# Fitting a minibinder to the head-to-tail stopper

The starting design is a 66-residue minibinder that rests its first strand and its helix against the strands of its target, the head-to-tail stopper. Several of its hydrophobic side chains meet the target's N-terminal loop.

Target: MRAPTWLMPHRITIQRYRGDGPVGPVYWPPGPPIAALVSETVRTVRDRTGAEVTSTAQIIAAPGLDCPAQSRVTLPSGRVTTALHVAAHTAPGLPVPESTEVFCE

Starting design: SNKWEMRLKDPVSIEEMRKQMRIFRREHRKTGSPIDFEGRLYKRALLRSVRLKDGSVIFRATFSNQ

Modelled complex:
Amino acid sequence: MRAPTWLMPHRITIQRYRGDGPVGPVYWPPGPPIAALVSETVRTVRDRTGAEVTSTAQIIAAPGLDCPAQSRVTLPSGRVTTALHVAAHTAPGLPVPESTEVFCE
Amino acid sequence: SNKWEMRLKDPVSIEEMRKQMRIFRREHRKTGSPIDFEGRLYKRALLRSVRLKDGSVIFRATFSNQ
Repeated sequence: MRAPTWLMPHRITIQRYRGDGPVGPVYWPPGPPIAALVSETVRTVRDRTGAEVTSTAQIIAAPGLDCPAQSRVTLPSGRVTTALHVAAHTAPGLPVPESTEVFCE
Repeated sequence: SNKWEMRLKDPVSIEEMRKQMRIFRREHRKTGSPIDFEGRLYKRALLRSVRLKDGSVIFRATFSNQ
């Protein structure tokens, strides 16, 4: 994790989505601050169902970040948003670097 | 380890990482301060990037005292 710190100057917190309850989504407690590189840029992206959605924040993080879709993410600006899609770039057994990219509302 | 790598595919993410590398190079050239990587201090960092055929970029840093 230390390597991303000098190139990932931002910190985010994640309340991981746990499931739906009677009155709406239920979350695990907030985790500790996580080093990330955040771009608050408006983009149109496709979600996992193929639907076009607007993403207003894109996050670069270390491999293995646990941020399921629908999780709440607090951005460095203090704004709270929702994870739309998580791209886990893993390459088991291949000599290719790994990463996590998260697209937030 | 004295090496860091990250592969990025999103064009906005790639440009943001390039920006951070430019900032790091400028500040390190200006200050000459030791670089803290994984709890160890280094004098130098060799920064490289490679664009792959699919448009993604691998960013690399190698840290050294020589």

All structures and outcomes here come from computation, not from measurement. Each design is compared with the baseline, the best so far.

## The first two strands and the helix

Problem: What does F37S, in binder strand 2, do?

Solution: It is expected to hurt. F37 rests against target A3, while the serine design has no reliable placement. A small polar group probably cannot replace the ring's hydrophobic surface.

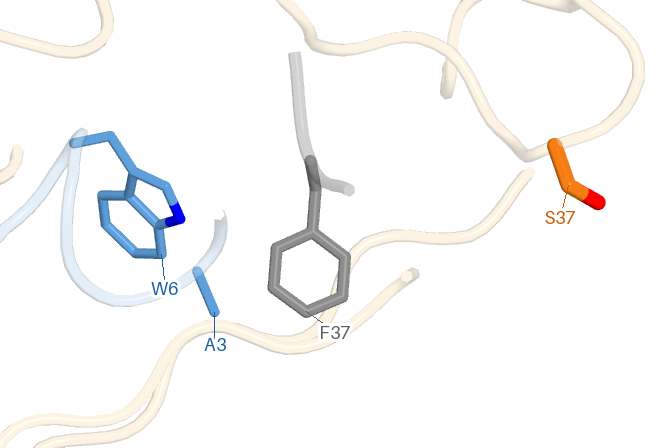
F37S overlaid on the baseline pose near target A3 and W6, with the old side chain gray, the new one orange and target residues blue. Only one of the repeated predictions is pictured each time, with dashes for its possible hydrogen bonds; the text follows the consensus of the predictions, so the two can differ.

Problem: How does V12D, in the binder's helix, fare?

Solution: Predicted affinity falls. V12 lies against target R43, so aspartate might seem a natural partner, but no dependable pose supports a salt bridge. Nonpolar packing may matter more here.

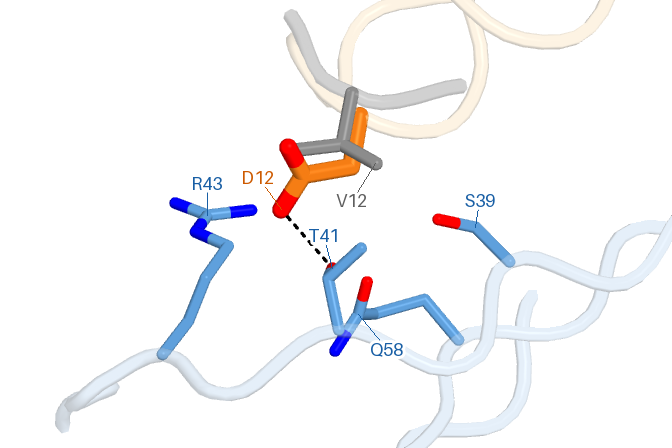
V12D beside target S39, T41, R43 and Q58.

Problem: What follows from E16K and F24P in the helix, with D36N in strand 2?

Solution: The design scores below the baseline. Binder E16 originally meets target L37, while F24 packs against target W6 and D36 grazes it. The new arrangement is uncertain. Proline can disrupt a helix, though no edit is isolated.

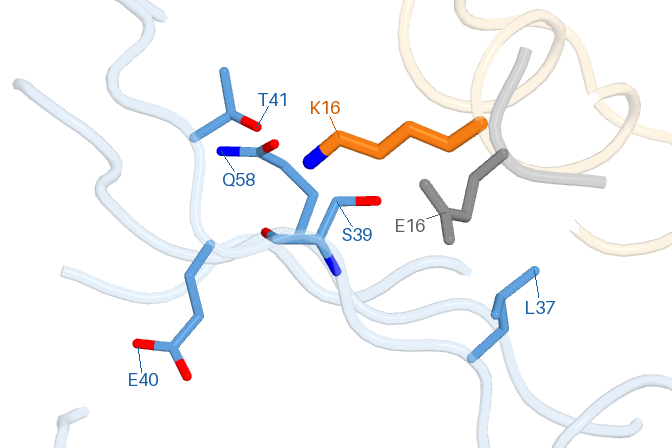
E16K overlaid on the baseline pose near target L37, S39 and Q58.

Problem: How does strand 1 respond to W4I?

Solution: The result is a poorer predicted binder. W4 spans target A3 and L7. Isoleucine is probably too small to do so, although its own contacts remain unresolved.

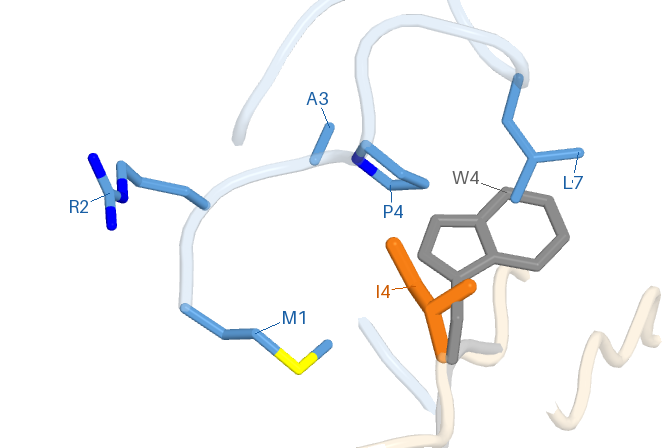
W4I beside target M1, A3, P4 and L7.

Problem: What comes of E5I in strand 1, D10E in the following loop and V12N in the helix?

Solution: They bring a predicted loss. In the baseline, E5 meets target P97, V12 meets target R43, and D10 bonds with target R43 and E101. With no trustworthy new pose, the cause cannot be assigned.

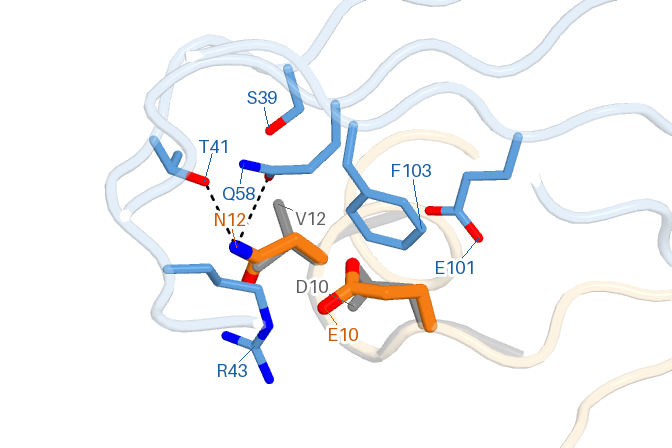
D10E and V12N near target R43, Q58, E101 and F103.

Problem: What is the effect of M6T in strand 1?

Solution: Predicted affinity drops. M6 reaches target M8, I60 and S99, whereas the threonine design has no clear placement. Threonine suits strands but probably lacks the reach.

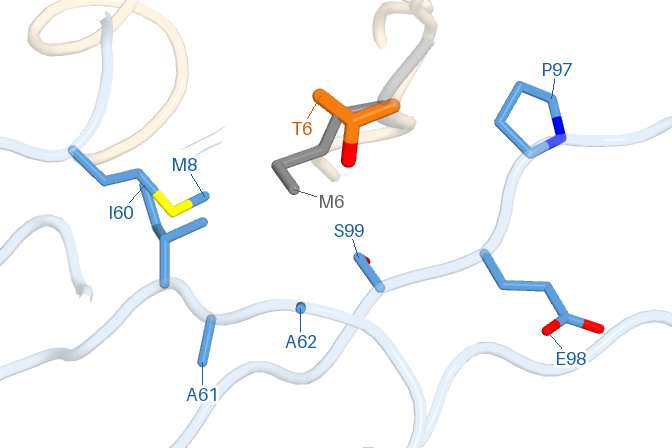
M6T overlaid on the baseline pose near target M8, I60 and S99.

## The binder's loops and adjoining strands

Problem: What happens with G39Y, in the loop after strand 2?

Solution: It scores below the baseline. G39 has no lasting target contact and the new pose is uncertain, so contacts offer no explanation. The loop may need glycine's flexibility.

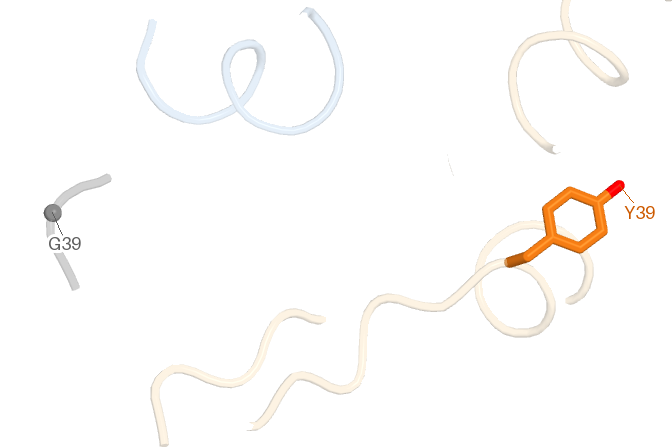
G39Y overlaid on the baseline pose, with no target residue close enough to draw.

Problem: How do K3T and E5M in strand 1 fare with D10T in the following loop?

Solution: They give a large predicted gain and form the new baseline. T10 gives up aspartate's salt bridge to target R43, but still hydrogen-bonds to target E101 and packs against target F103, which may suit its methyl group. T3 newly brushes target M1, and M5 retains contact with target P97. Binder R7 gains a backbone-to-backbone hydrogen bond with that proline, and binder W4 reaches target M1. No single edit can take the credit.

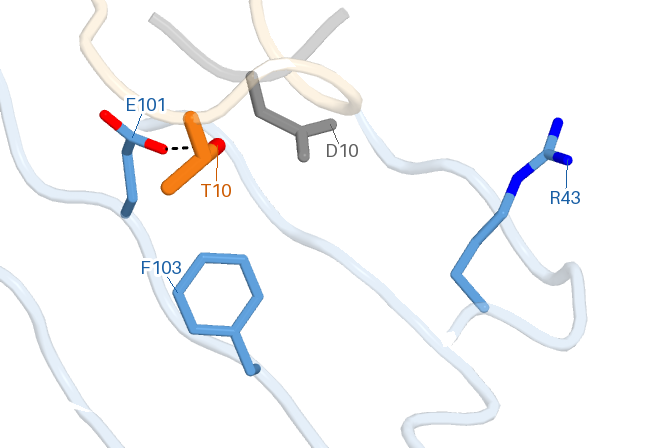
D10T beside target R43, E101 and F103.

Problem: What about L8K in strand 1, I35Y in strand 2 and E38Y in the next loop?

Solution: Predicted affinity falls sharply. In the baseline, L8 contacts target I60 and E101, I35 meets target W6, and E38 skims target M1 and R2. The new design cannot be placed reliably. Putting a charge beside target I60 may be costly, but either tyrosine could contribute.

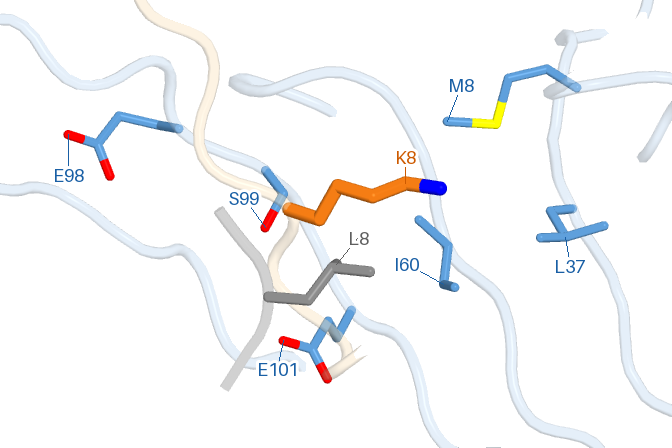
L8K overlaid on the baseline pose near target M8, I60 and E101.

## The target's N-terminal loop and neighbouring strands

Problem: What does M21I do in the helix?

Solution: It is expected to hurt. M21 packs against target L7, which isoleucine only grazes, suggesting that the shorter, branched chain lacks reach.

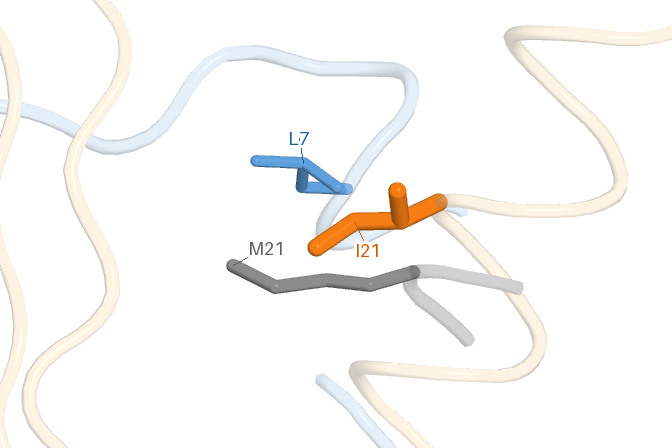
M21I beside target L7.

Problem: What happens when M5E restores glutamate to strand 1?

Solution: Predicted affinity rises, and the edit is kept. Methionine's packing against target P97 gives way to light contact with target M1, V96 and P97. Binder R7 gains target L94, and binder T10 adds a backbone hydrogen bond to target E101. Position 5 apparently needs no hydrophobic side chain, and the earlier gain points to K3T, D10T or both.

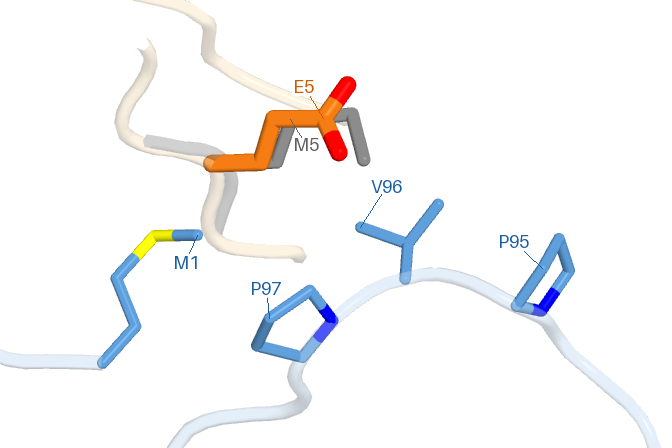
M5E near target M1, V96 and P97.

Problem: How does a design with the strand edits W4Y and F37Q and the loop edit E38Y compare?

Solution: It is a far poorer predicted binder. W4 covers target M1, A3, P4 and L7, F37 also meets target P4, and E38 brushes the target's N-terminus. No convincing pose emerges afterwards. Lost hydrophobic surface is a plausible cause, though the edits are not separated.

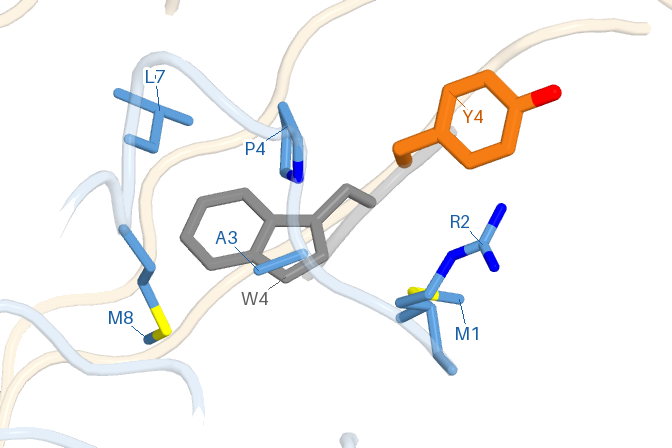
W4Y overlaid on the baseline pose near target M1, A3, P4 and L7.

Problem: What does L8Y alone do in strand 1?

Solution: It causes a large predicted loss. Tyrosine keeps leucine's contact with target I60 but trades target E101 for S99. Binder Q20 loses its hydrogen bond to the target W6 backbone, and binder R7 and E16 lose packing. The bulkier ring may shift the surrounding interface.

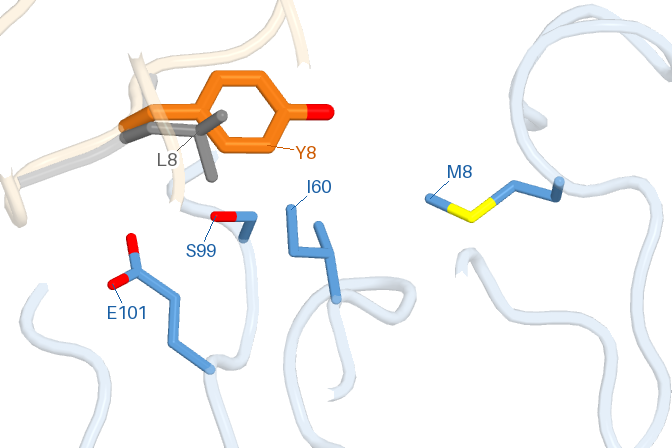
L8Y among target M8, I60, S99 and E101.

Problem: How does the charge reversal E38K fare in the binder's loop?

Solution: It scores far below the baseline. E38 only brushes target M1 and R2, and lysine makes no persistent contact. Binder R7 also loses contacts, including its backbone bond to target P97. Repulsion from target R2 is possible, but such light contact hardly explains the size of the loss.

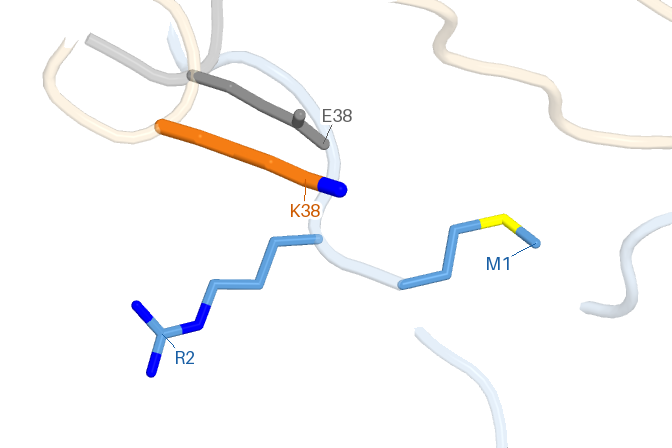
E38K near target M1 and R2.

Problem: What is the effect of F63L in strand 4?

Solution: It is expected to help, and joins the baseline. Phenylalanine meets target P4, whereas leucine settles against target W6, to which binder D36 gains a backbone hydrogen bond. The smaller side chain may accommodate the target loop better. Binder R7 loses the same contacts as with E38K, so those losses alone are unlikely to explain that result.

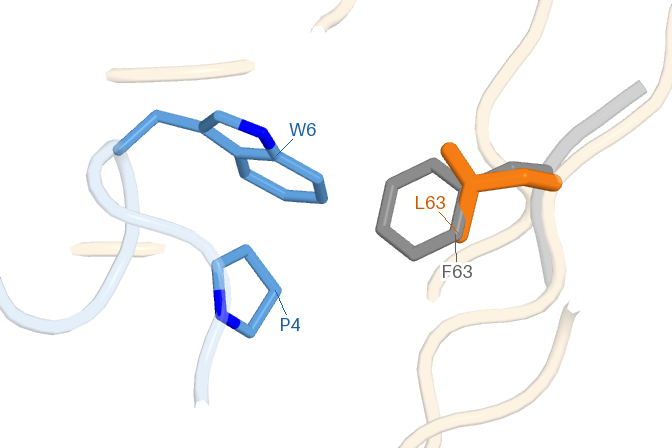
F63L beside target P4 and W6.

## The helix face and strand 2

Problem: What does E16M do in the helix?

Solution: It gives a better predicted binder, which becomes the baseline. Glutamate packs against target S39, while methionine extends across target L37, V38, S39, Q58 and I60. An uncharged, flexible chain probably suits this largely hydrophobic patch, even though binder V12 loses contact with target R43.

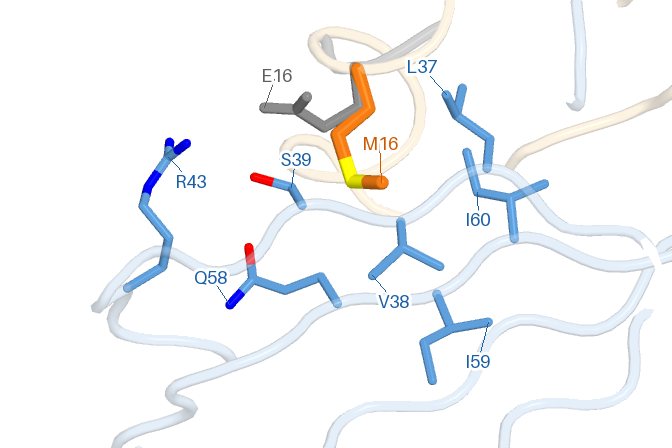
E16M beside target L37, V38, S39, Q58 and I60.

Problem: How does D36Y in strand 2 compare?

Solution: Predicted affinity is about unchanged, and the baseline keeps D36. The backbone hydrogen bond to target W6 gives way to a glancing contact. The binder also sits differently, which obscures the value of that bond.

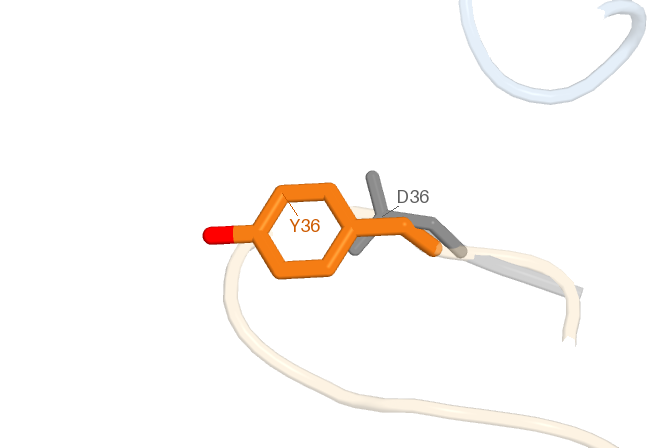
D36Y with the old binder overlaid on the new pose and no target residue close enough to draw.

Problem: What follows from Q20S in the helix?

Solution: The design scores below the baseline. Q20 hydrogen-bonds to the target W6 backbone and packs against target L7 and L37. In an altered pose, serine only skims target L7, L37 and I60, probably being too short for either job.

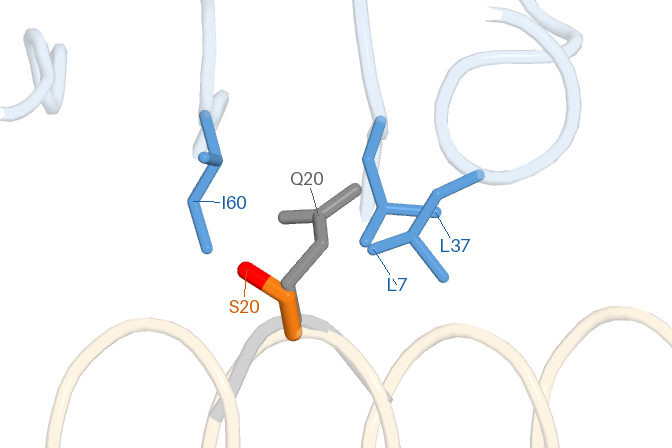
Q20S near target L7, L37 and I60, with the old binder overlaid on the new pose.

## The whole interface

The best design carries K3T, D10T, E16M and F63L. It scores far above the start, with a confidently predicted interface.

Final design: SNTWEMRLKTPVSIEMMRKQMRIFRREHRKTGSPIDFEGRLYKRALLRSVRLKDGSVIFRATLSNQ

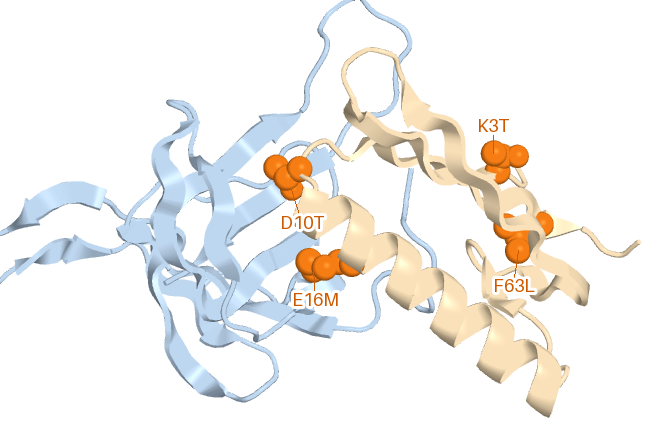
The final complex, with the target pale blue, the binder pale orange and side chains that differ from the start as orange spheres.

The predictions favor hydrophobic cover for the target's N-terminal loop: large rings at binder W4 and F37, a long chain at M21, and leucine at position 63, which joins binder F24, I35 and L47 around target W6. Binder Q20 supplies the length and polarity to bond with that loop's backbone.

Across the target's strands, they favor binder M6, L8 and M16 around target I60, with small hydroxyl side chains at binder T10 and S13 bonding to target E101, although T10 is tested only alongside T3. Backbone hydrogen bonds tie binder R7 and K9 to target S99 and E101, and glutamate is preferred at binder positions 5 and 38.

The changes to avoid, by these predictions, are shortening binder residues 4, 6, 20, 21 or 37, and placing tyrosine at 8 or 39, aspartate at 12 or lysine at 38.